Biochemist: The nanobody covers a patch of helices, loops and a strand on a retrovirus-related Pol polyprotein from Elysia marginata.

The target, possibly a single domain, is: MSYFDPSKPTDIIVDASPCGLGAILTQKGHVICYGSRALTQVESRYSQTEREMLAVVYGVEKFYMYLYGSKFTVTTDHKPLLGIVNSSKPCSTRFERWRLRLMPYEFNLGYSPGKLS

The starting binder is: QVQLVETGGGLVQAGGSLRLSCVASGGISDINLTGWFRQAPGKERDFVAGISSSGGPVYYQDSVKGRFTISRDNAKNTVYLQMNSLKPEDTAVYYCKAVSSDERGVIGFNSVWGRGTLVTVSS

Folding the sequences together gives this model.
């Protein structure tokens, strides 16, 4: 595990499965911190895209102490999420509520196919 | 570029009310979320309330729920914060934030802040 350096670019890699959420805080490819949690019964019934957005919310909120007040990048392996997050058109009420929870933070959402790490 | 101007701050007695306004200008068609934040001296900037451009969901910090109401007037490009039952703890500089999408290949939240308006609640 590497030491956090506020002067370096910060990235969060997020992932979702049918049973859980994961997030990795990295700087220049070095892992700083890791988080995971199980989905609730209600959350396990979300679509794949909803679970992946929830992973973004989880990772950003989990690593608040590293992220608040700086600009960072969140990376997902779920490409459809980029269209939803970046659209100026209305999205579902659930996605809008999650976007409102992310308002305290400033970040770009990126896509990386395949394995993360 | 989007510009935000907050107005309506001032000095008010505890239990009183104020209405803040956030007027947006510039590239406003790309705004999808607008919100209010506040920062008391020596504290981190805290989220207060947010509203979508669609007029659907609103979201409030628990400490202001039931006392504050966020609303929008799309014809005037203005988002309001009606603050009722004000407490000394509500004393802060209040900031408006707009979040927009960049359709030109940049992915993520792009945001802009207003300059702030001071609210002082005396006991």

Structural biologist: Structures and outcomes here are computed, not measured, with each effect reflecting how a prediction rates the interface. Numbering is sequential along each chain, with no antibody scheme.

Biochemist: Start with the binder swaps G35->L + I51->V + N110->V. The old residues graze target M103, L100 and N108, respectively.

Structural biologist: This ranks far lower than the start, with no reliable pose. Leucine may crowd target M103, though no swap is isolated.

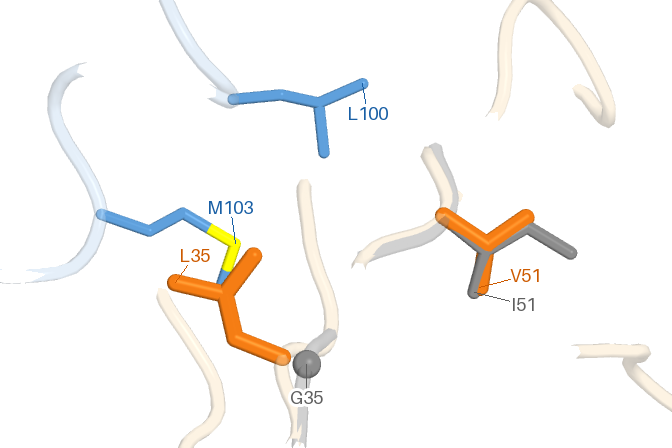
G35->L + I51->V overlaid on the earlier pose near target L100 and M103, with old side chains gray, new ones orange and target residues blue. The close-ups each come from a single predicted structure, whose polar contacts are dashed; some don't hold up in repeat predictions, and the text doesn't count them.

Biochemist: And G35->I + I51->M + I107->N? The first two skim target M103 and L100; binder I107, in CDR3, rests against target L82, N86 and L109.

Structural biologist: Predicted affinity is much lower, and placement is uncertain. Crowding or lost hydrophobic contact could be responsible.

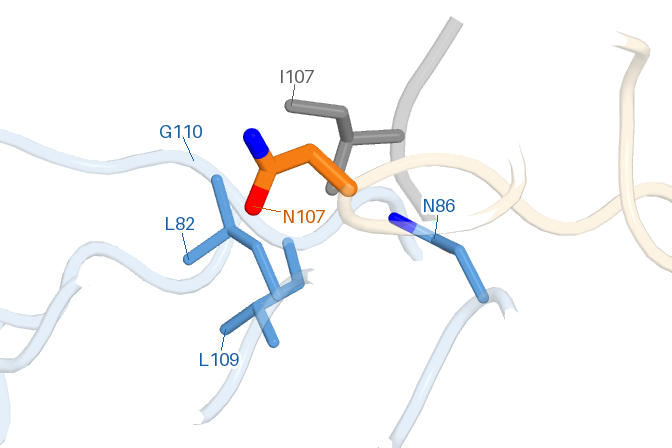
I107->N overlaid near target L82, N86 and L109.

Biochemist: What about L33->W + T34->W + G108->S? In CDR1, L33 contacts target R99, L100 and M103, and T34 grazes M103. Binder G108 skims target N86 and strand residues 107–109.

Structural biologist: The set is predicted to be very harmful. No convincing pose emerges, perhaps because two tryptophans are too bulky.

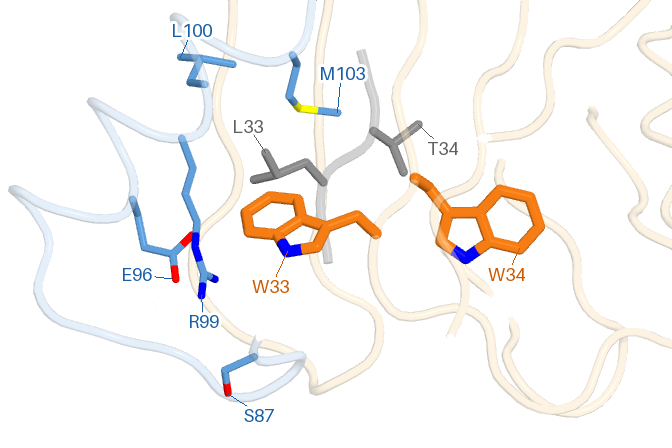
L33->W + T34->W near target R99, L100 and M103.

Biochemist: Take I51->M + S52->L + G108->E. In CDR2, S52 hydrogen-bonds to target E96; the others make only glancing contacts.

Structural biologist: It ranks far lower, without a dependable pose. Leucine's side chain cannot supply that bond, which may contribute.

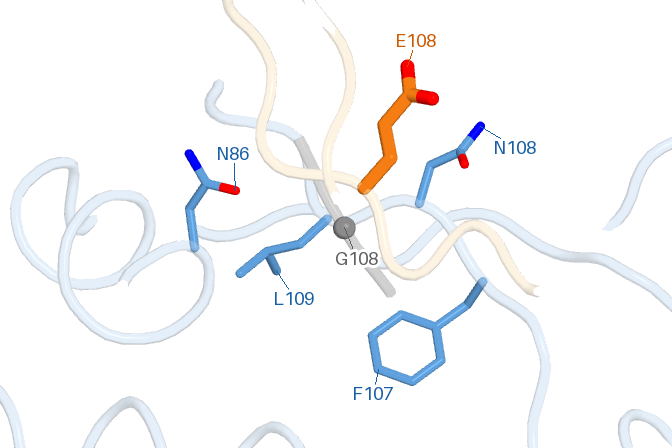
G108->E near target N86, F107 and N108.

Biochemist: How does T34->V + G35->V + G108->Q fare? The first two brush target M103, the third the target strand.

Structural biologist: Much lower predicted affinity, and no clear placement. The glycines may occupy spaces too tight for side chains.

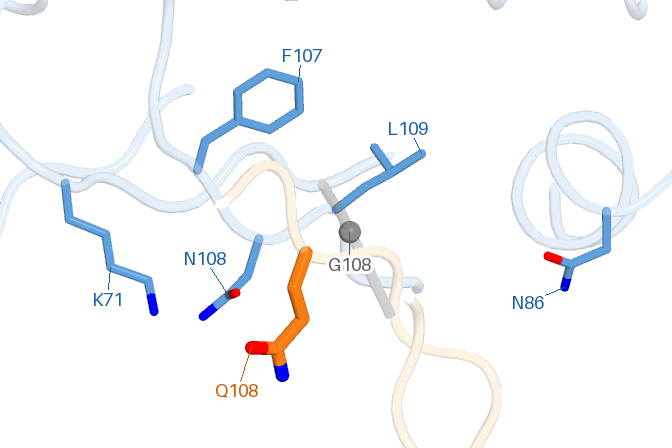
G108->Q near target N86, F107 and N108.

Biochemist: And N32->Y + S100->V + F109->W? Binder N32 touches target S88, and binder S100 has no steady partner. Binder F109 contacts target V85 and F107, pairing backbones with the latter.

Structural biologist: This ranks higher and becomes the running best. Binder Y32 hydrogen-bonds to target V85's backbone and contacts target N86, S87, S88 and R99. Binder W109 keeps phenylalanine's contacts, adding target R99, L102 and a bond to target Y105's backbone. The larger aromatics plausibly outweigh hydrogen bonds lost elsewhere, but credit belongs to the set.

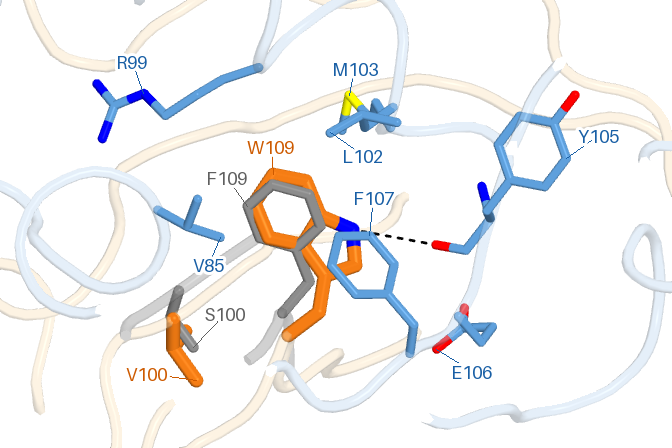
F109->W + S100->V near target V85, R99, L102 and F107.

Biochemist: From there, G35->A + S52->D + V106->I? The originals respectively graze target M103, bond to E96 and touch N86.

Structural biologist: It ranks far lower than the running best, with no trustworthy pose. Aspartate may repel target E96, and even alanine might crowd M103.

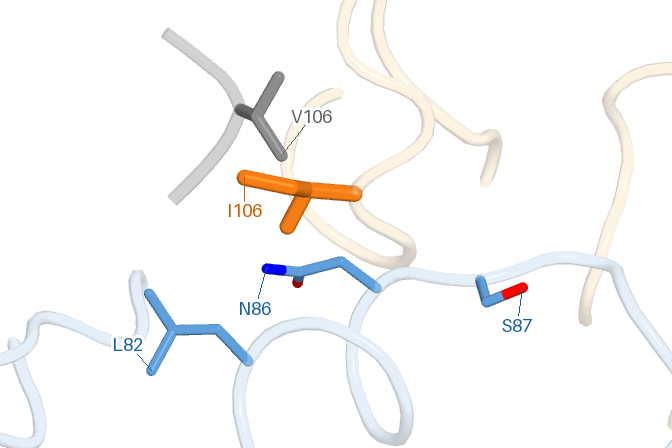
V106->I overlaid near target L82, N86 and S87.

Biochemist: What of L33->S + G105->P + I107->V? Binder L33 contacts target R99, L100 and M103, binder G105 lacks a steady partner, and binder I107 now pairs backbones with target L109.

Structural biologist: Together they are predicted to be helpful, and join the running best. Binder S33 retains only target M103. Binder P105 rests on target L82 and takes over the pairing with L109, while binder V107 contacts target V85 and pairs with F107. Binder D102 and R104 gain backbone bonds to target N86. CDR3 apparently slides along the strand into a better-fitting register.

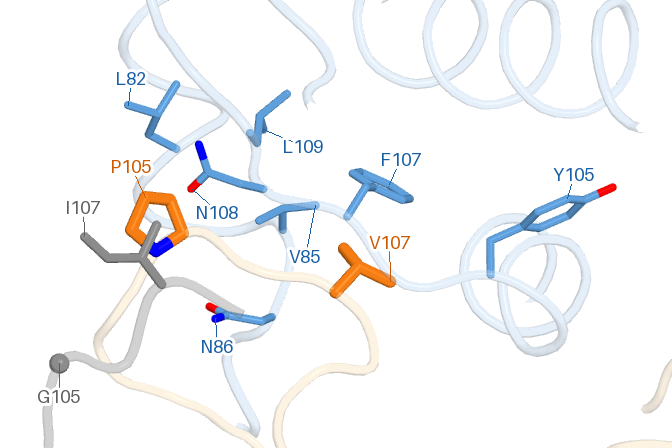
I107->V + G105->P near target L82, V85, F107 and L109, with the old binder overlaid on the new pose.

Biochemist: Consider K97->Y + D102->K + R104->D. Binder K97 bonds to target M103's backbone; the others bond through their backbones to target N86.

Structural biologist: Predicted affinity is far lower. Binder Y97 and K102 keep those bonds, but D104 disengages and P105 loses target L82. A loosened CDR3 may contribute.

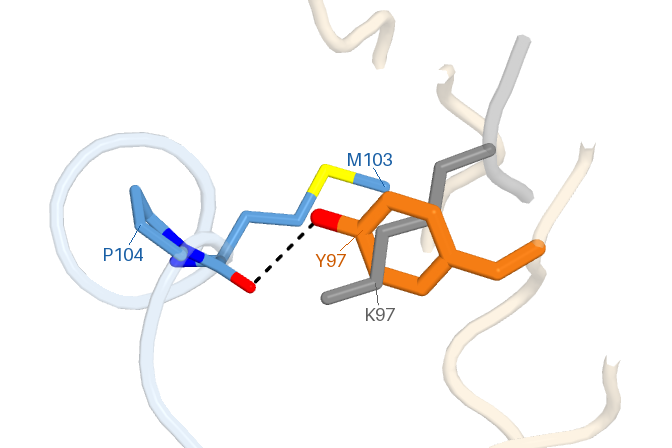
K97->Y near target M103 and P104.

Biochemist: And Y32->W + P57->G + P105->A? The tyrosine contacts target N86 and R99; binder P57, target T93, E96 and R97; binder P105, target L82 and L109.

Structural biologist: That ranks lower. The pose shifts: binder W32 meets target C91 and R99, while glycine merely grazes target L100 and alanine target N86. The prolines probably supply both packing and stiffness.

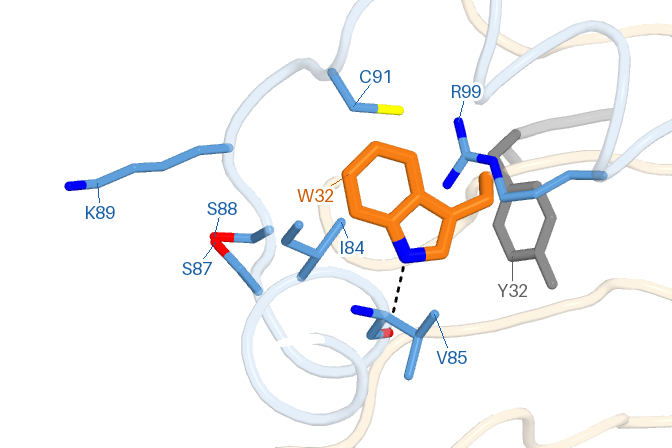
Y32->W near target S88, C91 and R99.

Biochemist: How about S29->Q + Y59->F + S101->G? Both serines meet target S88, S29 only faintly. Binder Y59 lies against target L100 and R101.

Structural biologist: These swaps are predicted to be harmful. Binder Q29 and F59 keep the same contacts, while G101 only skims target residues 86–88. Losing the tyrosine hydroxyl or making CDR3 more flexible could matter.

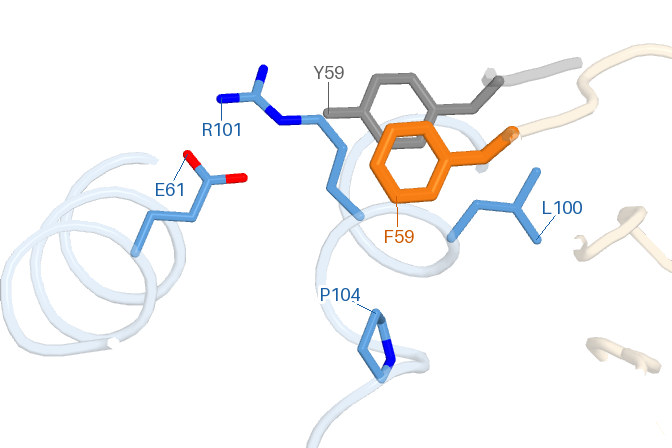
Y59->F near target E61, L100 and R101.

Biochemist: And S33->G + G35->K + Y59->Q? The serine touches target M103, the glycine grazes it, and the tyrosine covers target L100 and R101.

Structural biologist: The design ranks much lower and cannot be placed reliably. Lysine may force bulk and charge against a hydrophobic patch.

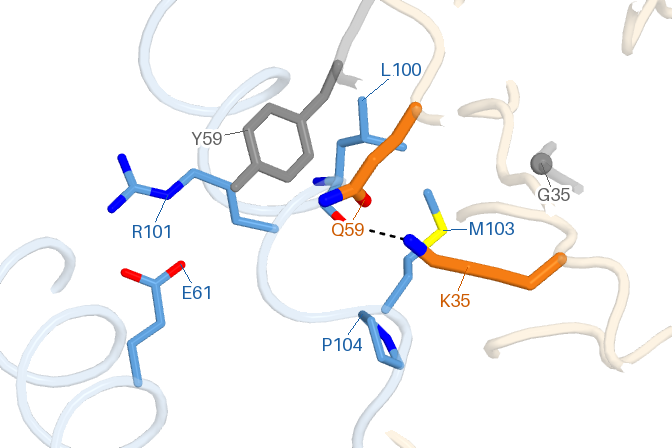
Y59->Q + G35->K near target L100, R101 and M103.

Biochemist: Take G35->F + G50->S + V107->L. Both glycines brush target M103, and G50 also target L100. The valine contacts target V85 and F107.

Structural biologist: Predicted affinity is much lower, with the pose unresolved. Again, there may be too little room around target M103.

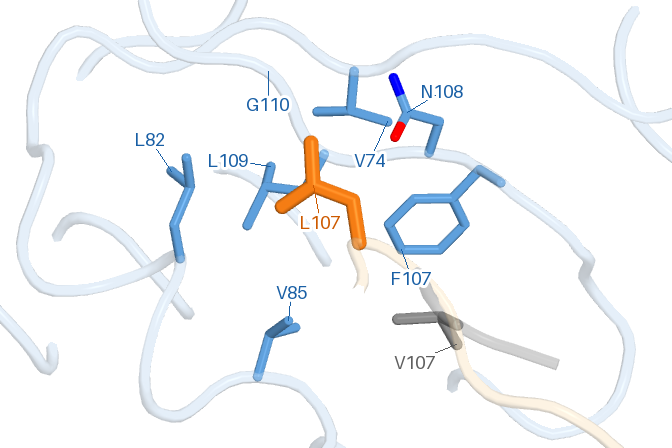
V107->L overlaid near target L82, V85 and F107.

Biochemist: What about D30->Y + G50->E + S101->N? The aspartate grazes target S88, the serine rests on it, and the glycine skims target L100 and M103.

Structural biologist: It ranks far lower, lacking a credible pose. Burying glutamate beside those hydrophobic residues is probably costly.

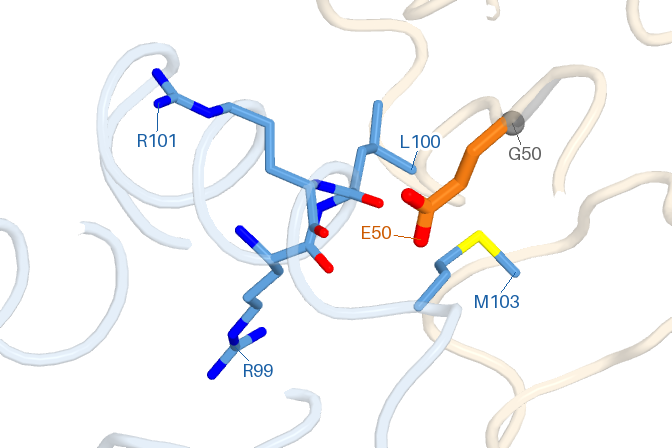
G50->E overlaid near target L100 and M103.

Biochemist: And Y32->F + I51->L + Y59->I? Binder Y32 contacts target N86 and R99; the isoleucine grazes target L100; binder Y59 covers target L100 and R101.

Structural biologist: This is predicted to be very harmful. All three keep their partners, so local contacts don't explain it. Elsewhere, amid some gains, binder R104 loses target N86 and binder P105 loses target L82.

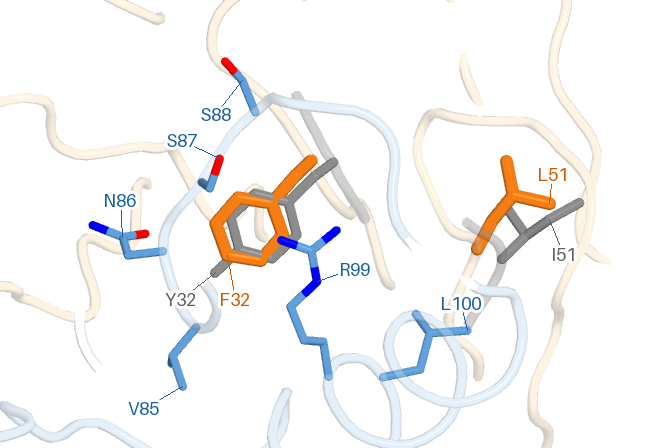
Y32->F + I51->L near target N86, R99 and L100.

Biochemist: Consider Y32->H + P57->W + K97->Y. The tyrosine meets target N86 and R99; the proline, target T93, E96 and R97; the lysine, target M103's backbone.

Structural biologist: It ranks much lower. Binder H32 and W57 add hydrogen bonds to target N86 and E96, respectively, but binder Y97 touches target M103 without bonding. Binder F37 also loses that methionine, so disturbed packing may outweigh the gains.

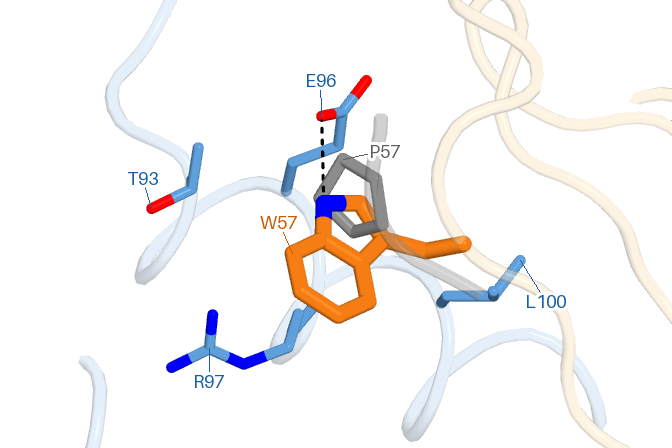
P57->W near target T93, E96 and R97.

Biochemist: And S33->F + S52->W + P105->F? The serines touch target M103 and E96, respectively; the proline engages target L82 and L109.

Structural biologist: Predicted affinity is far lower, with no settled pose. Three large aromatics probably overfill these sites.

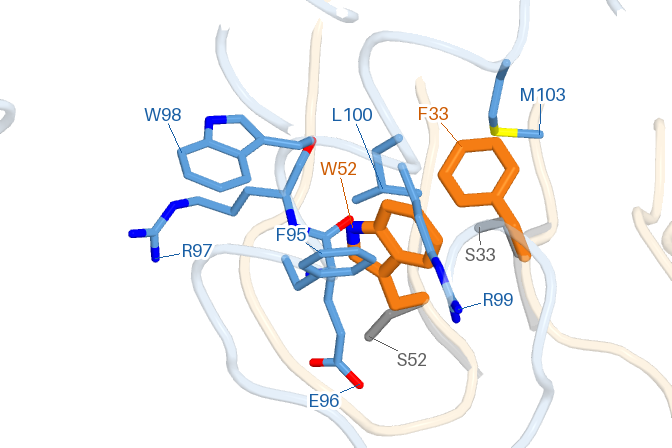
S52->W + S33->F overlaid near target E96, L100 and M103.

Biochemist: Which design is best overall?

Structural biologist: The one combining N32->Y + S100->V + F109->W with L33->S + G105->P + I107->V. It ranks far higher than the start, with a confidently predicted interface.

Its sequence is: QVQLVETGGGLVQAGGSLRLSCVASGGISDIYSTGWFRQAPGKERDFVAGISSSGGPVYYQDSVKGRFTISRDNAKNTVYLQMNSLKPEDTAVYYCKAVVSDERPVVGWNSVWGRGTLVTVSS

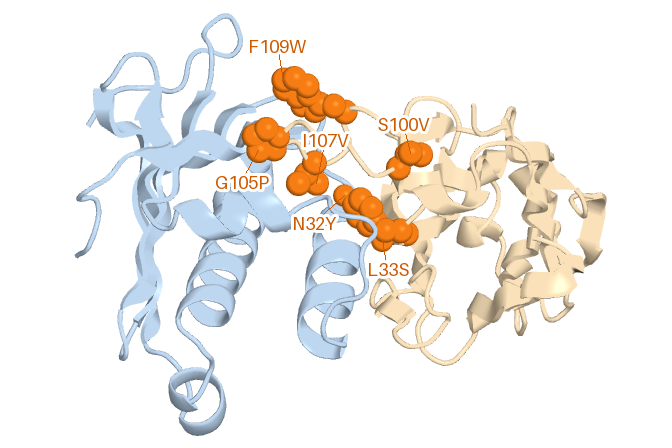
The whole final complex, target pale blue and binder pale orange, with side chains that differ from the start as orange spheres.

Biochemist: So what does this target want?

Structural biologist: The predictions favor aromatic cover for its hydrophobic patch: binder F37 and F47 on target M103 and P104, and binder Y59 on target L100 and R101. Around that, binder Y32 meets target N86 and R99, binder K97 bonds to target M103's backbone, and the binder's compact S52, S54 and P57 surround target E96.

They also favor a CDR3 that pairs backbones with target L109 and F107 through modest hydrophobic residues, binder P105 and V107. The binder's large W109 then lies against target K71 and residues 106–108.

They disfavor replacing binder G35, G50 or G108, putting large aromatics at 33, adding bulk or charge at 52, and giving up Y59 or K97. Every swap comes with others, so these preferences are inferred from combinations.